The surface that the binder covered in this run was a stretch of β-sheet, together with the helices and loops around it. It belonged to the target, a barstar (barnase inhibitor) domain-containing protein from Actinomycetes. All structures and binding effects described here were predicted by computation, and none was measured in a laboratory.

Target sequence: MASAARPLPPWLTVTTDPATAVVDGRACRTRAAFFDEVARVLRLPAYFGRNWDALTDSLRDVGPVHLVVNHAEELLDAEPPGQFATLLAVLAGAAETGLTLTLHTDPAHESRLRHRLGDALP

Starting binder sequence: SNPLKIQVYAGSPPHIQIKIRRERDENGNLVLYVTIIFPDGTKELEAVIKSEDEIDRRVSQIEDPFLREVARDVALEIFRNQ

The predicted pose of the binder on its target:
Amino acid sequence: MASAARPLPPWLTVTTDPATAVVDGRACRTRAAFFDEVARVLRLPAYFGRNWDALTDSLRDVGPVHLVVNHAEELLDAEPPGQFATLLAVLAGAAETGLTLTLHTDPAHESRLRHRLGDALP
Amino acid sequence: SNPLKIQVYAGSPPHIQIKIRRERDENGNLVLYVTIIFPDGTKELEAVIKSEDEIDRRVSQIEDPFLREVARDVALEIFRNQ
Repeated sequence: MASAARPLPPWLTVTTDPATAVVDGRACRTRAAFFDEVARVLRLPAYFGRNWDALTDSLRDVGPVHLVVNHAEELLDAEPPGQFATLLAVLAGAAETGLTLTLHTDPAHESRLRHRLGDALP
Repeated sequence: SNPLKIQVYAGSPPHIQIKIRRERDENGNLVLYVTIIFPDGTKELEAVIKSEDEIDRRVSQIEDPFLREVARDVALEIFRNQ
């Protein structure tokens, strides 16, 4: 007999195939650091070009991904705002193959993060 | 169009992941690999579950009772619906 499904709190993700990719925004403050982290968690091949076009291609190849960013207020916060907007555009392209995005932050940063998202989304 | 789903959580603790990877052994039997990943990328443990009967014993290594129960329920569902 199957147990009744339990709703999960927002701070917990359970992943079965395909895997969820989790990155720490504090380790992703620059573009270069972000590419290092995403390549690691998605197990991208050594020839991954570490640029937005390469990421677009890689996300198409890996299939559906649930991407989670903890401390999301720090994601690309050491870059000009255009880089965050470009990331969101790349992820939006990958949503065609099932990509979803979860951003975690704290109450002190929530308003700034939501504003930043609004500015960066089309 | 607007295909990207974005969820934002604030006031929550850092995101924890229970990752369950399915494999088949050389005899075709289902094997689950259960990993608890904390927000800083550290892992609490990686448990290997080879049958429904092993679930309780293998997840007992998870110290947090809530995470243990969630892992148990998901593993049980997977074995019963394979």

This 82-residue minibinder could not be placed on the target with confidence. It served as the first template, meaning the best design so far, from which each variant was made and against which it was judged.

Changing binder glutamate 77 to valine looked like a wash for predicted binding. The substitution removed a negative charge from the second helix, but neither design had a reliable placement from which to read contacts. The template was kept.

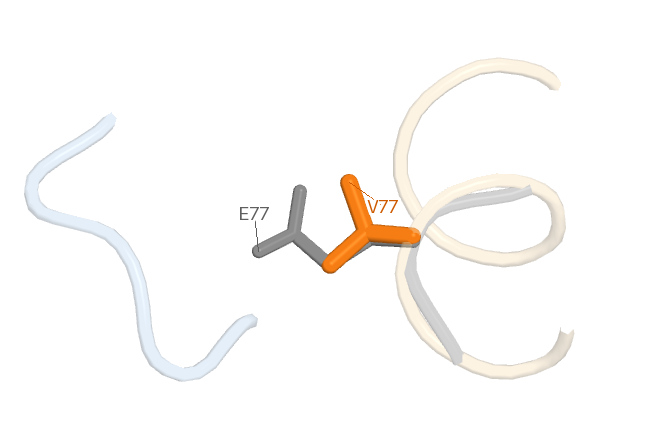
Glutamate 77 to valine, with the old binder laid onto the new pose, the old side chain gray and the new one orange; target residues, blue in close-ups, are too distant to appear here. Here and below, any dashes link polar atoms that lie close in one sampled model; the description keeps to bonds found in a majority of the models.

When the binder acquired isoleucine 6 to phenylalanine and tyrosine 9 to tryptophan, the complex was predicted to be less stable. Both substitutions enlarged side chains on the first strand. With the binding mode still uncertain, no contact could explain the loss, and the pair was dropped.

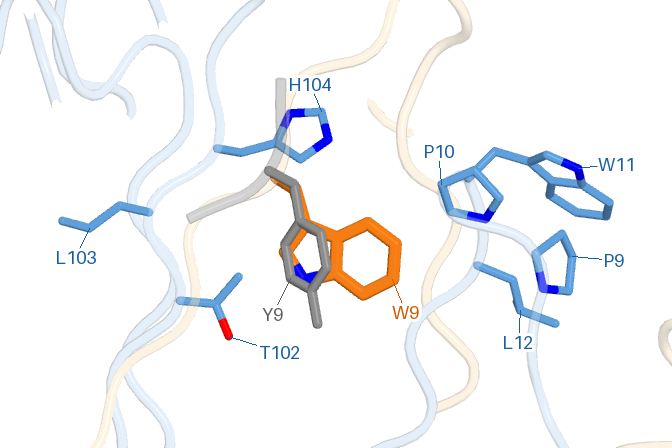
Tyrosine 9 to tryptophan, with target Pro10, Trp11, Thr102 and His104.

Through glutamine 17 to threonine, the binder's predicted affinity rose sharply, and this variant became the template. A defined complex now appeared, in which the binder's first strand paired with target Leu101 to Thr105 and its second with target Trp11 to Thr15. Thr17, on that second strand, only grazed target Thr13 and Thr15, so direct contact hardly explained the gain. Side chains branched at the β-carbon favor extended backbones, and threonine may have steadied the strand for pairing.

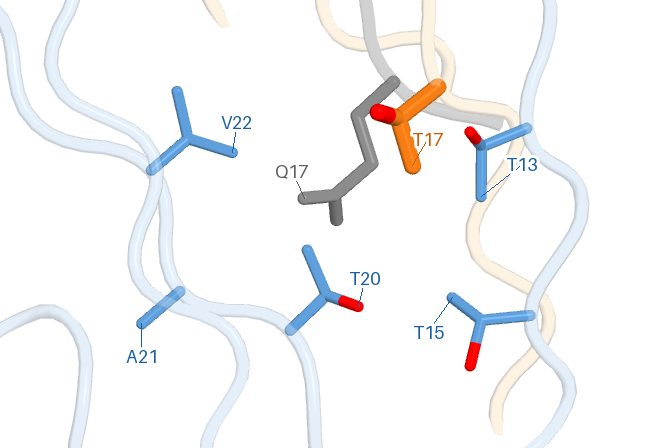
Glutamine 17 to threonine, with target Thr13, Thr15, Thr20 and Val22.

Next came leucine 4 to serine with glutamine 7 to proline. Predicted affinity worsened greatly, and the template stood. Binder Leu4 had nestled among target Leu91, Ala92, Ala95 and Leu101, while the Gln7 backbone had hydrogen-bonded to target Leu101 and Leu103. The variant had no dependable placement. Serine offers little nonpolar surface and proline lacks the amide hydrogen used in strand pairing, so either could have been responsible.

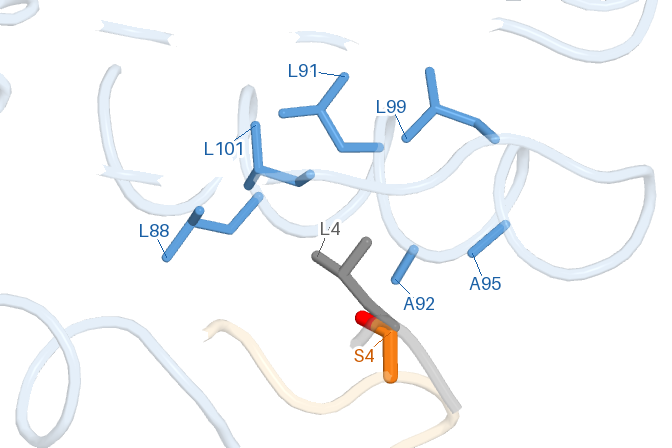
Leucine 4 to serine, with target Leu91, Ala92, Ala95 and Leu101.

What happened with isoleucine 6 to arginine and glycine 11 to serine was that predicted binding went down steeply. In the template, which was retained, Ile6 lay against target Leu101, Leu103, Leu117 and Leu121, and Gly11 made a backbone hydrogen bond to target Thr105. The variant could no longer be positioned reliably. Forcing a charge among leucines was the likelier cause, although the substitutions were not separated.

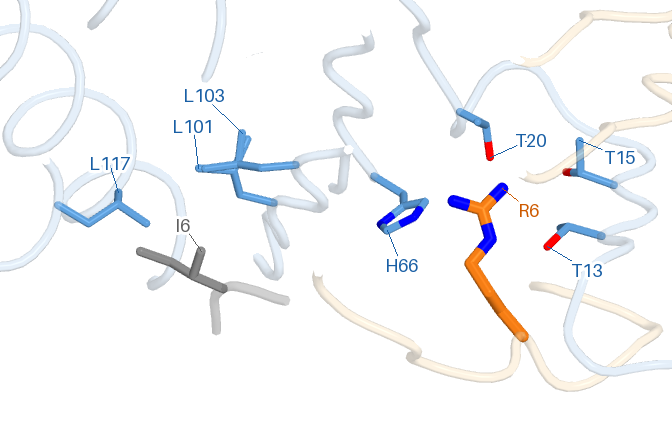
Isoleucine 6 to arginine, with the variant laid onto the earlier design's pose beside target Leu101, Leu103 and Leu117.

With asparagine 2 to proline and valine 8 to isoleucine, the binder's modelled hold on the target was essentially unchanged. Binder position 2 exchanged a backbone hydrogen bond to target Glu96 for packing against it. Ile8 still touched target Leu103 and Arg114 and also reached Leu117, but lacked valine's backbone hydrogen bond to that arginine. Gains and losses may have cancelled, and neither substitution was kept.

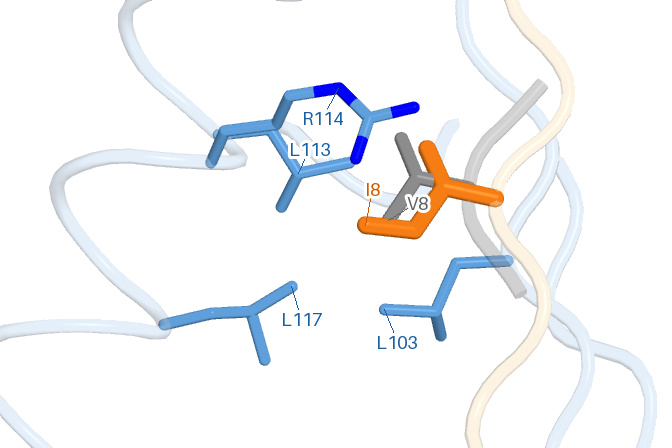
Valine 8 to isoleucine, with target Leu103, Leu113, Arg114 and Leu117.

The lysine 5 to tyrosine variant looked no better or worse in the prediction. This binder residue, just before the first strand, kept its backbone hydrogen bond to target Leu101, and the new ring leaned on target Thr100. The added packing apparently counted for little, and lysine stayed.

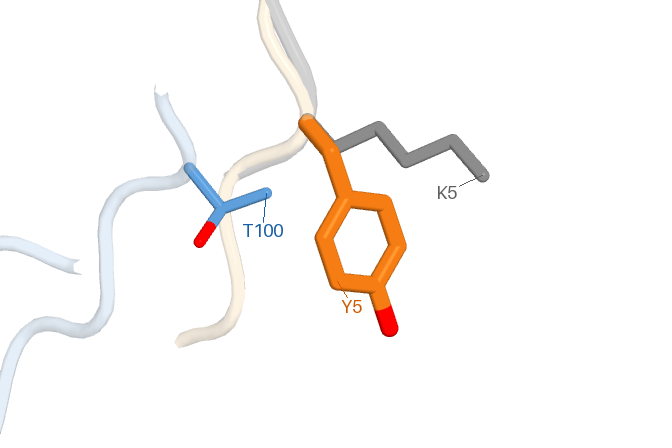
Lysine 5 to tyrosine, with target Thr100.

Given isoleucine 20 to valine, the complex was expected to be about as stable as before. Both residues joined the binder's second strand to target Thr15 through the backbone, an interaction unlikely to depend on one methyl group. The template did not change.

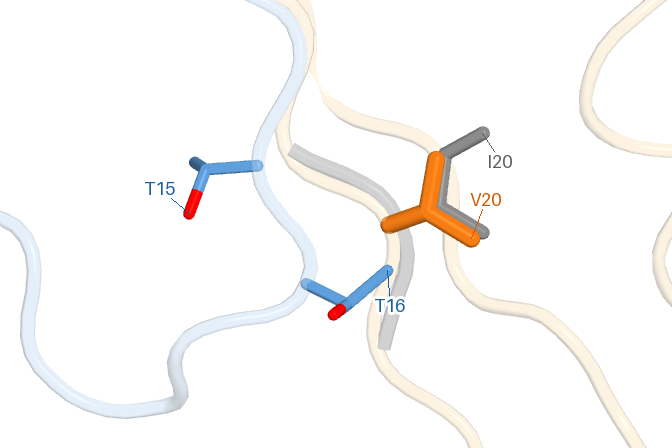
Isoleucine 20 to valine, with the old binder laid onto the new pose beside target Thr15 and Thr16.

The binder was then modified through valine 8 to tryptophan, and its predicted affinity fell a long way. Val8 had rested on target Leu103 and Arg114, with a backbone hydrogen bond to the latter. Tryptophan touched target Thr105, Glu110, Leu113 and Arg114, but lost both that bond and the Leu103 contact. The ring was probably too large for the space between the target's sheet and helix, and valine was retained.

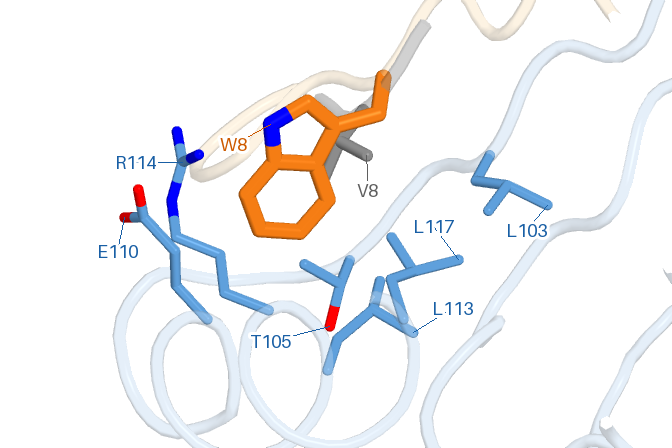
Valine 8 to tryptophan, with target Leu103, Thr105, Glu110, Leu113 and Arg114.

Glutamine 7 to tyrosine was paired with tyrosine 9 to leucine. Computed affinity worsened, and the pair was discarded. Both first-strand positions kept their backbone hydrogen bonds, Leu9 covered target Thr102 and His104 as tyrosine had, and Tyr7 added contact with target Thr102. The contacts therefore did not account for the decline.

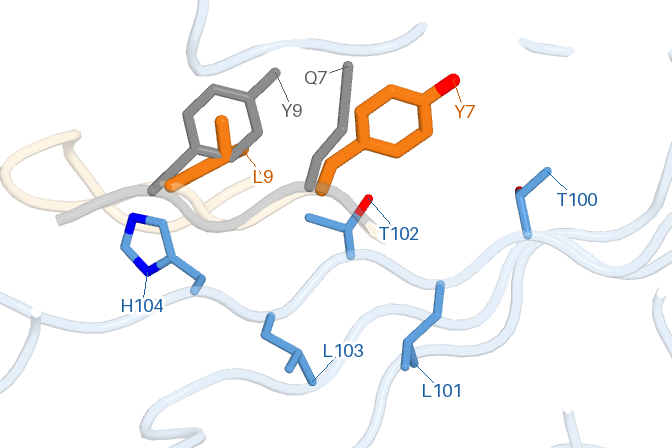
Glutamine 7 to tyrosine and tyrosine 9 to leucine, with target Thr100 through His104.

On changing isoleucine 37 to alanine and valine 70 to tyrosine, predicted binding went far down. Ile37, on the binder's third strand, had touched target Val22, and Val70, on its second helix, had touched target Leu8 and Leu12. No trustworthy binding mode remained. Alanine may have left a gap, or tyrosine may have crowded its neighbors, and neither was carried forward.

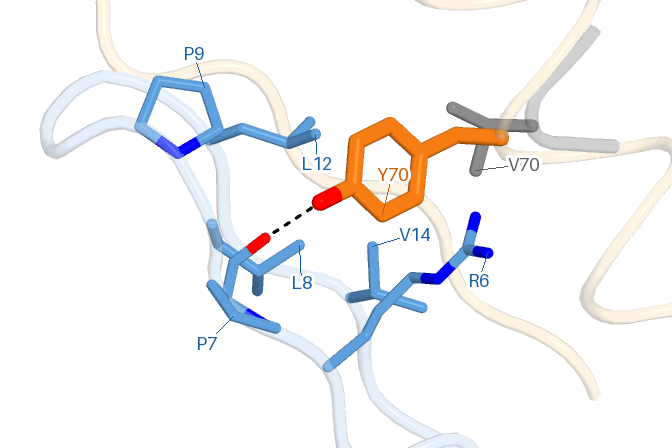
Valine 70 to tyrosine, with target Arg6, Leu8, Pro9 and Leu12.

With tyrosine 9 to arginine and threonine 17 to isoleucine, the predicted hold stayed much the same, and the template was kept. Binder Arg9 preserved the strand pairing and lay across target Thr102 and His104, while Ile17 settled against target Thr20 and Val22. Isoleucine is also β-branched, which fitted the idea that strand preference mattered at position 17.

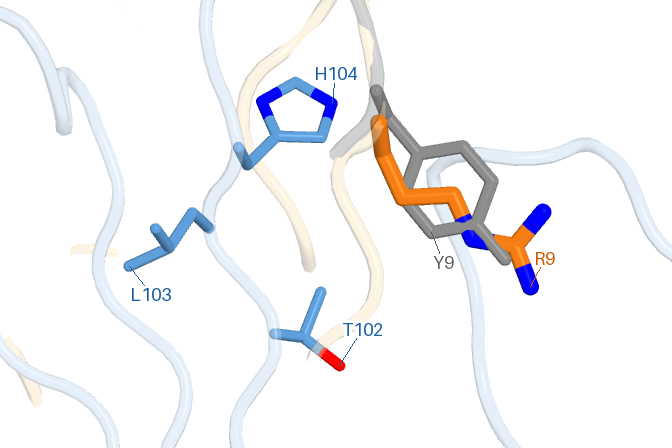
Tyrosine 9 to arginine, with target Thr102, Leu103 and His104.

The variant combining isoleucine 16 to valine and threonine 42 to valine looked like an improvement in predicted binding, and became the template. On the binder's second strand, Val16 kept the backbone bonds to target Trp11 and Thr13 and the contact with Leu12, and now also packed against Trp11. Binder loop position 42 had no lasting target contact before or after. A closer fit at position 16 was plausible, but an indirect effect of Val42 could not be excluded.

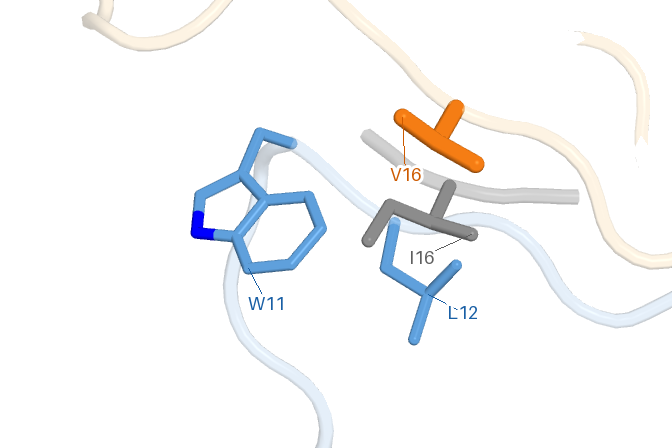
Isoleucine 16 to valine, with target Trp11 and Leu12.

Once the binder acquired histidine 15 to glycine, the complex was predicted to be more stable, and the substitution was adopted. The loop histidine had hydrogen-bonded to target Trp11, Thr13 and His104, whereas glycine merely brushed target Trp11, Asn70 and His104. Elsewhere, binder Tyr9 gained packing with target Pro10, and binder Thr17 with target Thr13. Glycine permits backbone angles that strain other residues, so a more relaxed turn may have outweighed the lost bonds.

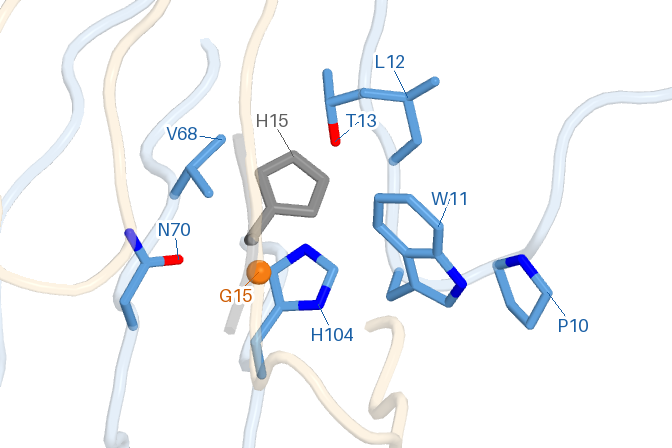
Histidine 15 to glycine, with target Trp11, Thr13, Asn70 and His104.

Through valine 8 to tyrosine, modelled affinity fell sharply, leaving the template in place. The ring reached target Leu117 as well as Leu103 and Arg114, but binder Lys5 and Ala10 lost their packing against target Thr100 and Thr105, respectively. As with tryptophan, bulk here seemed to disturb the seating of the first strand.

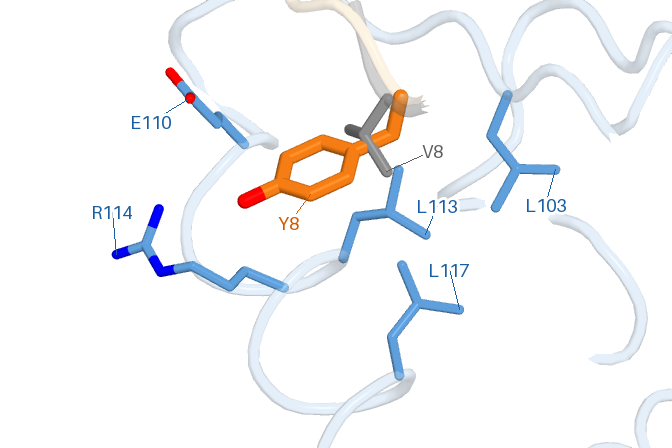
Valine 8 to tyrosine, with target Leu103, Arg114 and Leu117.

Glycine 11 to serine was then combined with proline 13 to glutamate. Predicted affinity improved greatly, and both entered the template. Gly11 had by now only skimmed target Thr105 and Pro107, whereas Ser11 made a backbone hydrogen bond with Thr105 and packed against target Trp11. Glu13 touched that tryptophan as proline had. The backbones of binder Gly15 and Pro39 gained bonds to target Asn70, and that of binder Gly41 to target Arg40. The pair may have reshaped the turn between the first two strands, though neither could be credited alone. The result also strengthened the case against Arg6 in the earlier Ser11 variant.

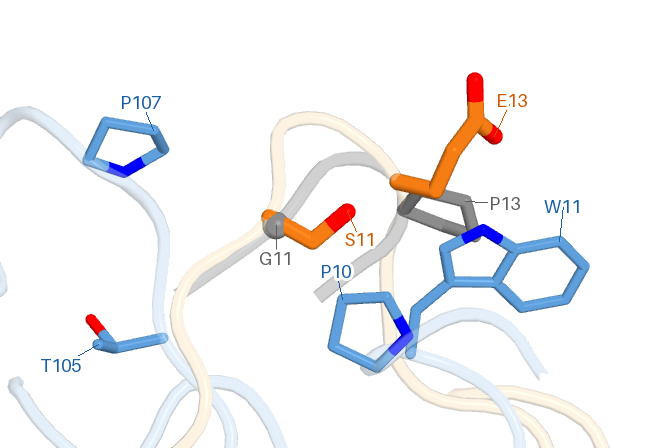
Glycine 11 to serine and proline 13 to glutamate, with target Pro10, Trp11, Thr105 and Pro107.

What followed from lysine 19 to serine and isoleucine 37 to tyrosine was that predicted binding stayed about level. On the binder's second strand, Lys19 had hydrogen-bonded to the backbone of target Pro18 and Thr20, and serine bonded to target Thr15 and Thr20 instead. Tyr37 maintained the contact with target Val22. Other hydrogen bonds came and went in what seemed an even exchange, and the template stood.

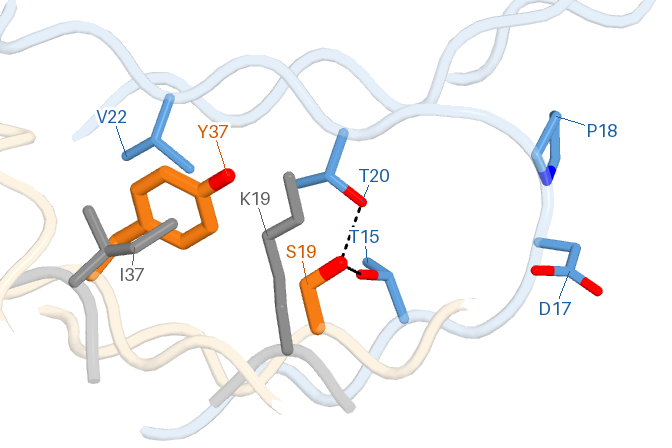
Lysine 19 to serine and isoleucine 37 to tyrosine, with target Thr15, Pro18, Thr20 and Val22.

With glutamine 7 to threonine and isoleucine 37 to tyrosine, the computed hold loosened greatly, and the variant was set aside. Both positions kept their target partners, and the loss of the bond from binder Gly41 to target Arg40 had also occurred in the preceding variant, so the contacts offered no clear explanation. Suspicion fell on Thr7, unless Ser19 had previously masked a cost of Tyr37.

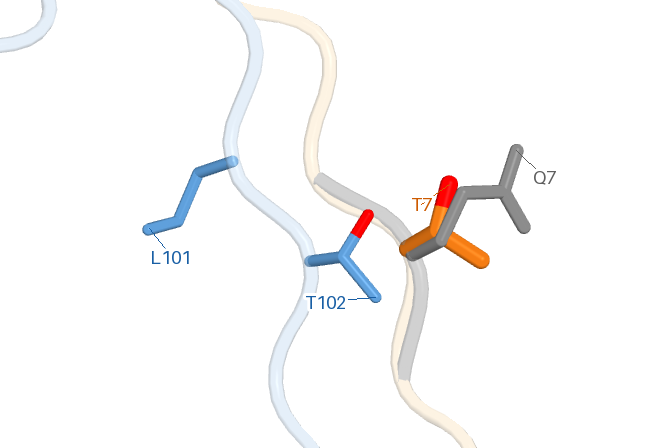
Glutamine 7 to threonine, with target Leu101 and Thr102.

Valine 8 to isoleucine with serine 12 to glutamate looked like a step backward in predicted binding. Binder Ile8 again reached target Leu117 and gave up the backbone bond to target Arg114. In the binder's loop, Glu12 pressed against target Pro107, which serine had scarcely met. Because Ile8 had been tolerated in an earlier pair, glutamate may have been the liability, but the template had changed since then. Neither was kept.

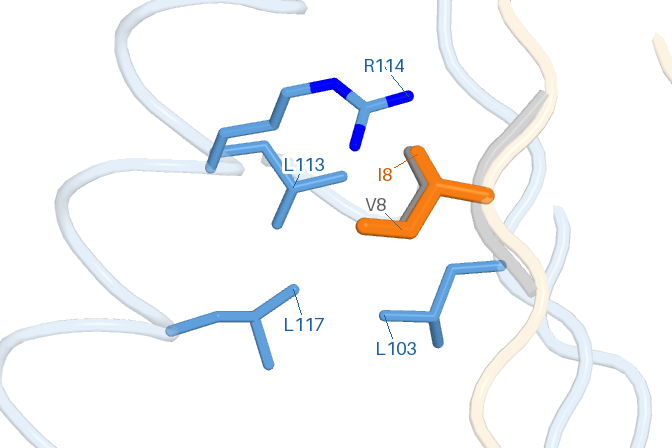
Valine 8 to isoleucine, with target Leu103, Leu113, Arg114 and Leu117.

The best design overall thus carried glutamine 17 to threonine, isoleucine 16 to valine, threonine 42 to valine, histidine 15 to glycine, glycine 11 to serine and proline 13 to glutamate. It was predicted to bind far better than the starting design, through a confidently modelled interface.

Final binder sequence: SNPLKIQVYASSEPGVTIKIRRERDENGNLVLYVTIIFPDGVKELEAVIKSEDEIDRRVSQIEDPFLREVARDVALEIFRNQ

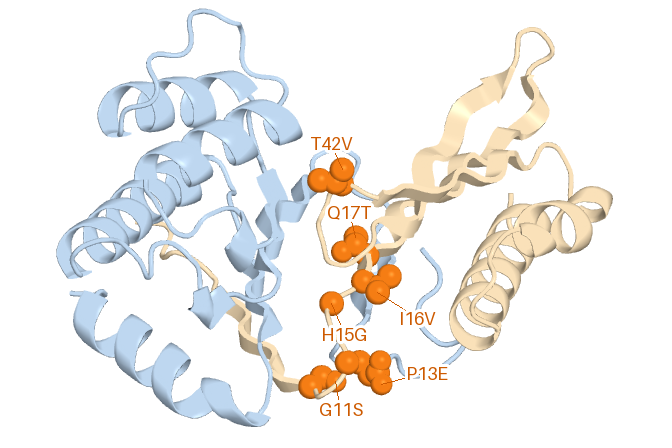
The whole final complex, with the target pale blue, the binder pale orange and the side chains that differ from the start as orange spheres.

Taken together, the predictions favored a binder that paired backbone to backbone with two target strands, using binder positions 5, 7, 9 and 11 along target Leu101 to Thr105, and binder positions 16, 18 and 20 along target Trp11 to Thr15. Aliphatic side chains accompanied this pairing, with binder Leu4 and Ile6 against the target's leucine-rich patch, Val8 against target Leu103 and Arg114, and Val16, Ile18 and Val70 around target Leu12. The predictions also favored a β-branched residue at binder position 17, glycine at 15, and serine at 11 together with glutamate at 13. Binder positions 5 and 20 tolerated the replacements tried.

The clearest thing to avoid was an aromatic ring at binder position 8. Paired substitutions argued, less directly, against polar or charged residues at 4 and 6, replacing glutamine at 7, and shrinking 37 while enlarging 70. On this surface, predicted binding seemed to benefit more from side chains that let the strands sit properly than from those that simply touched more of the target.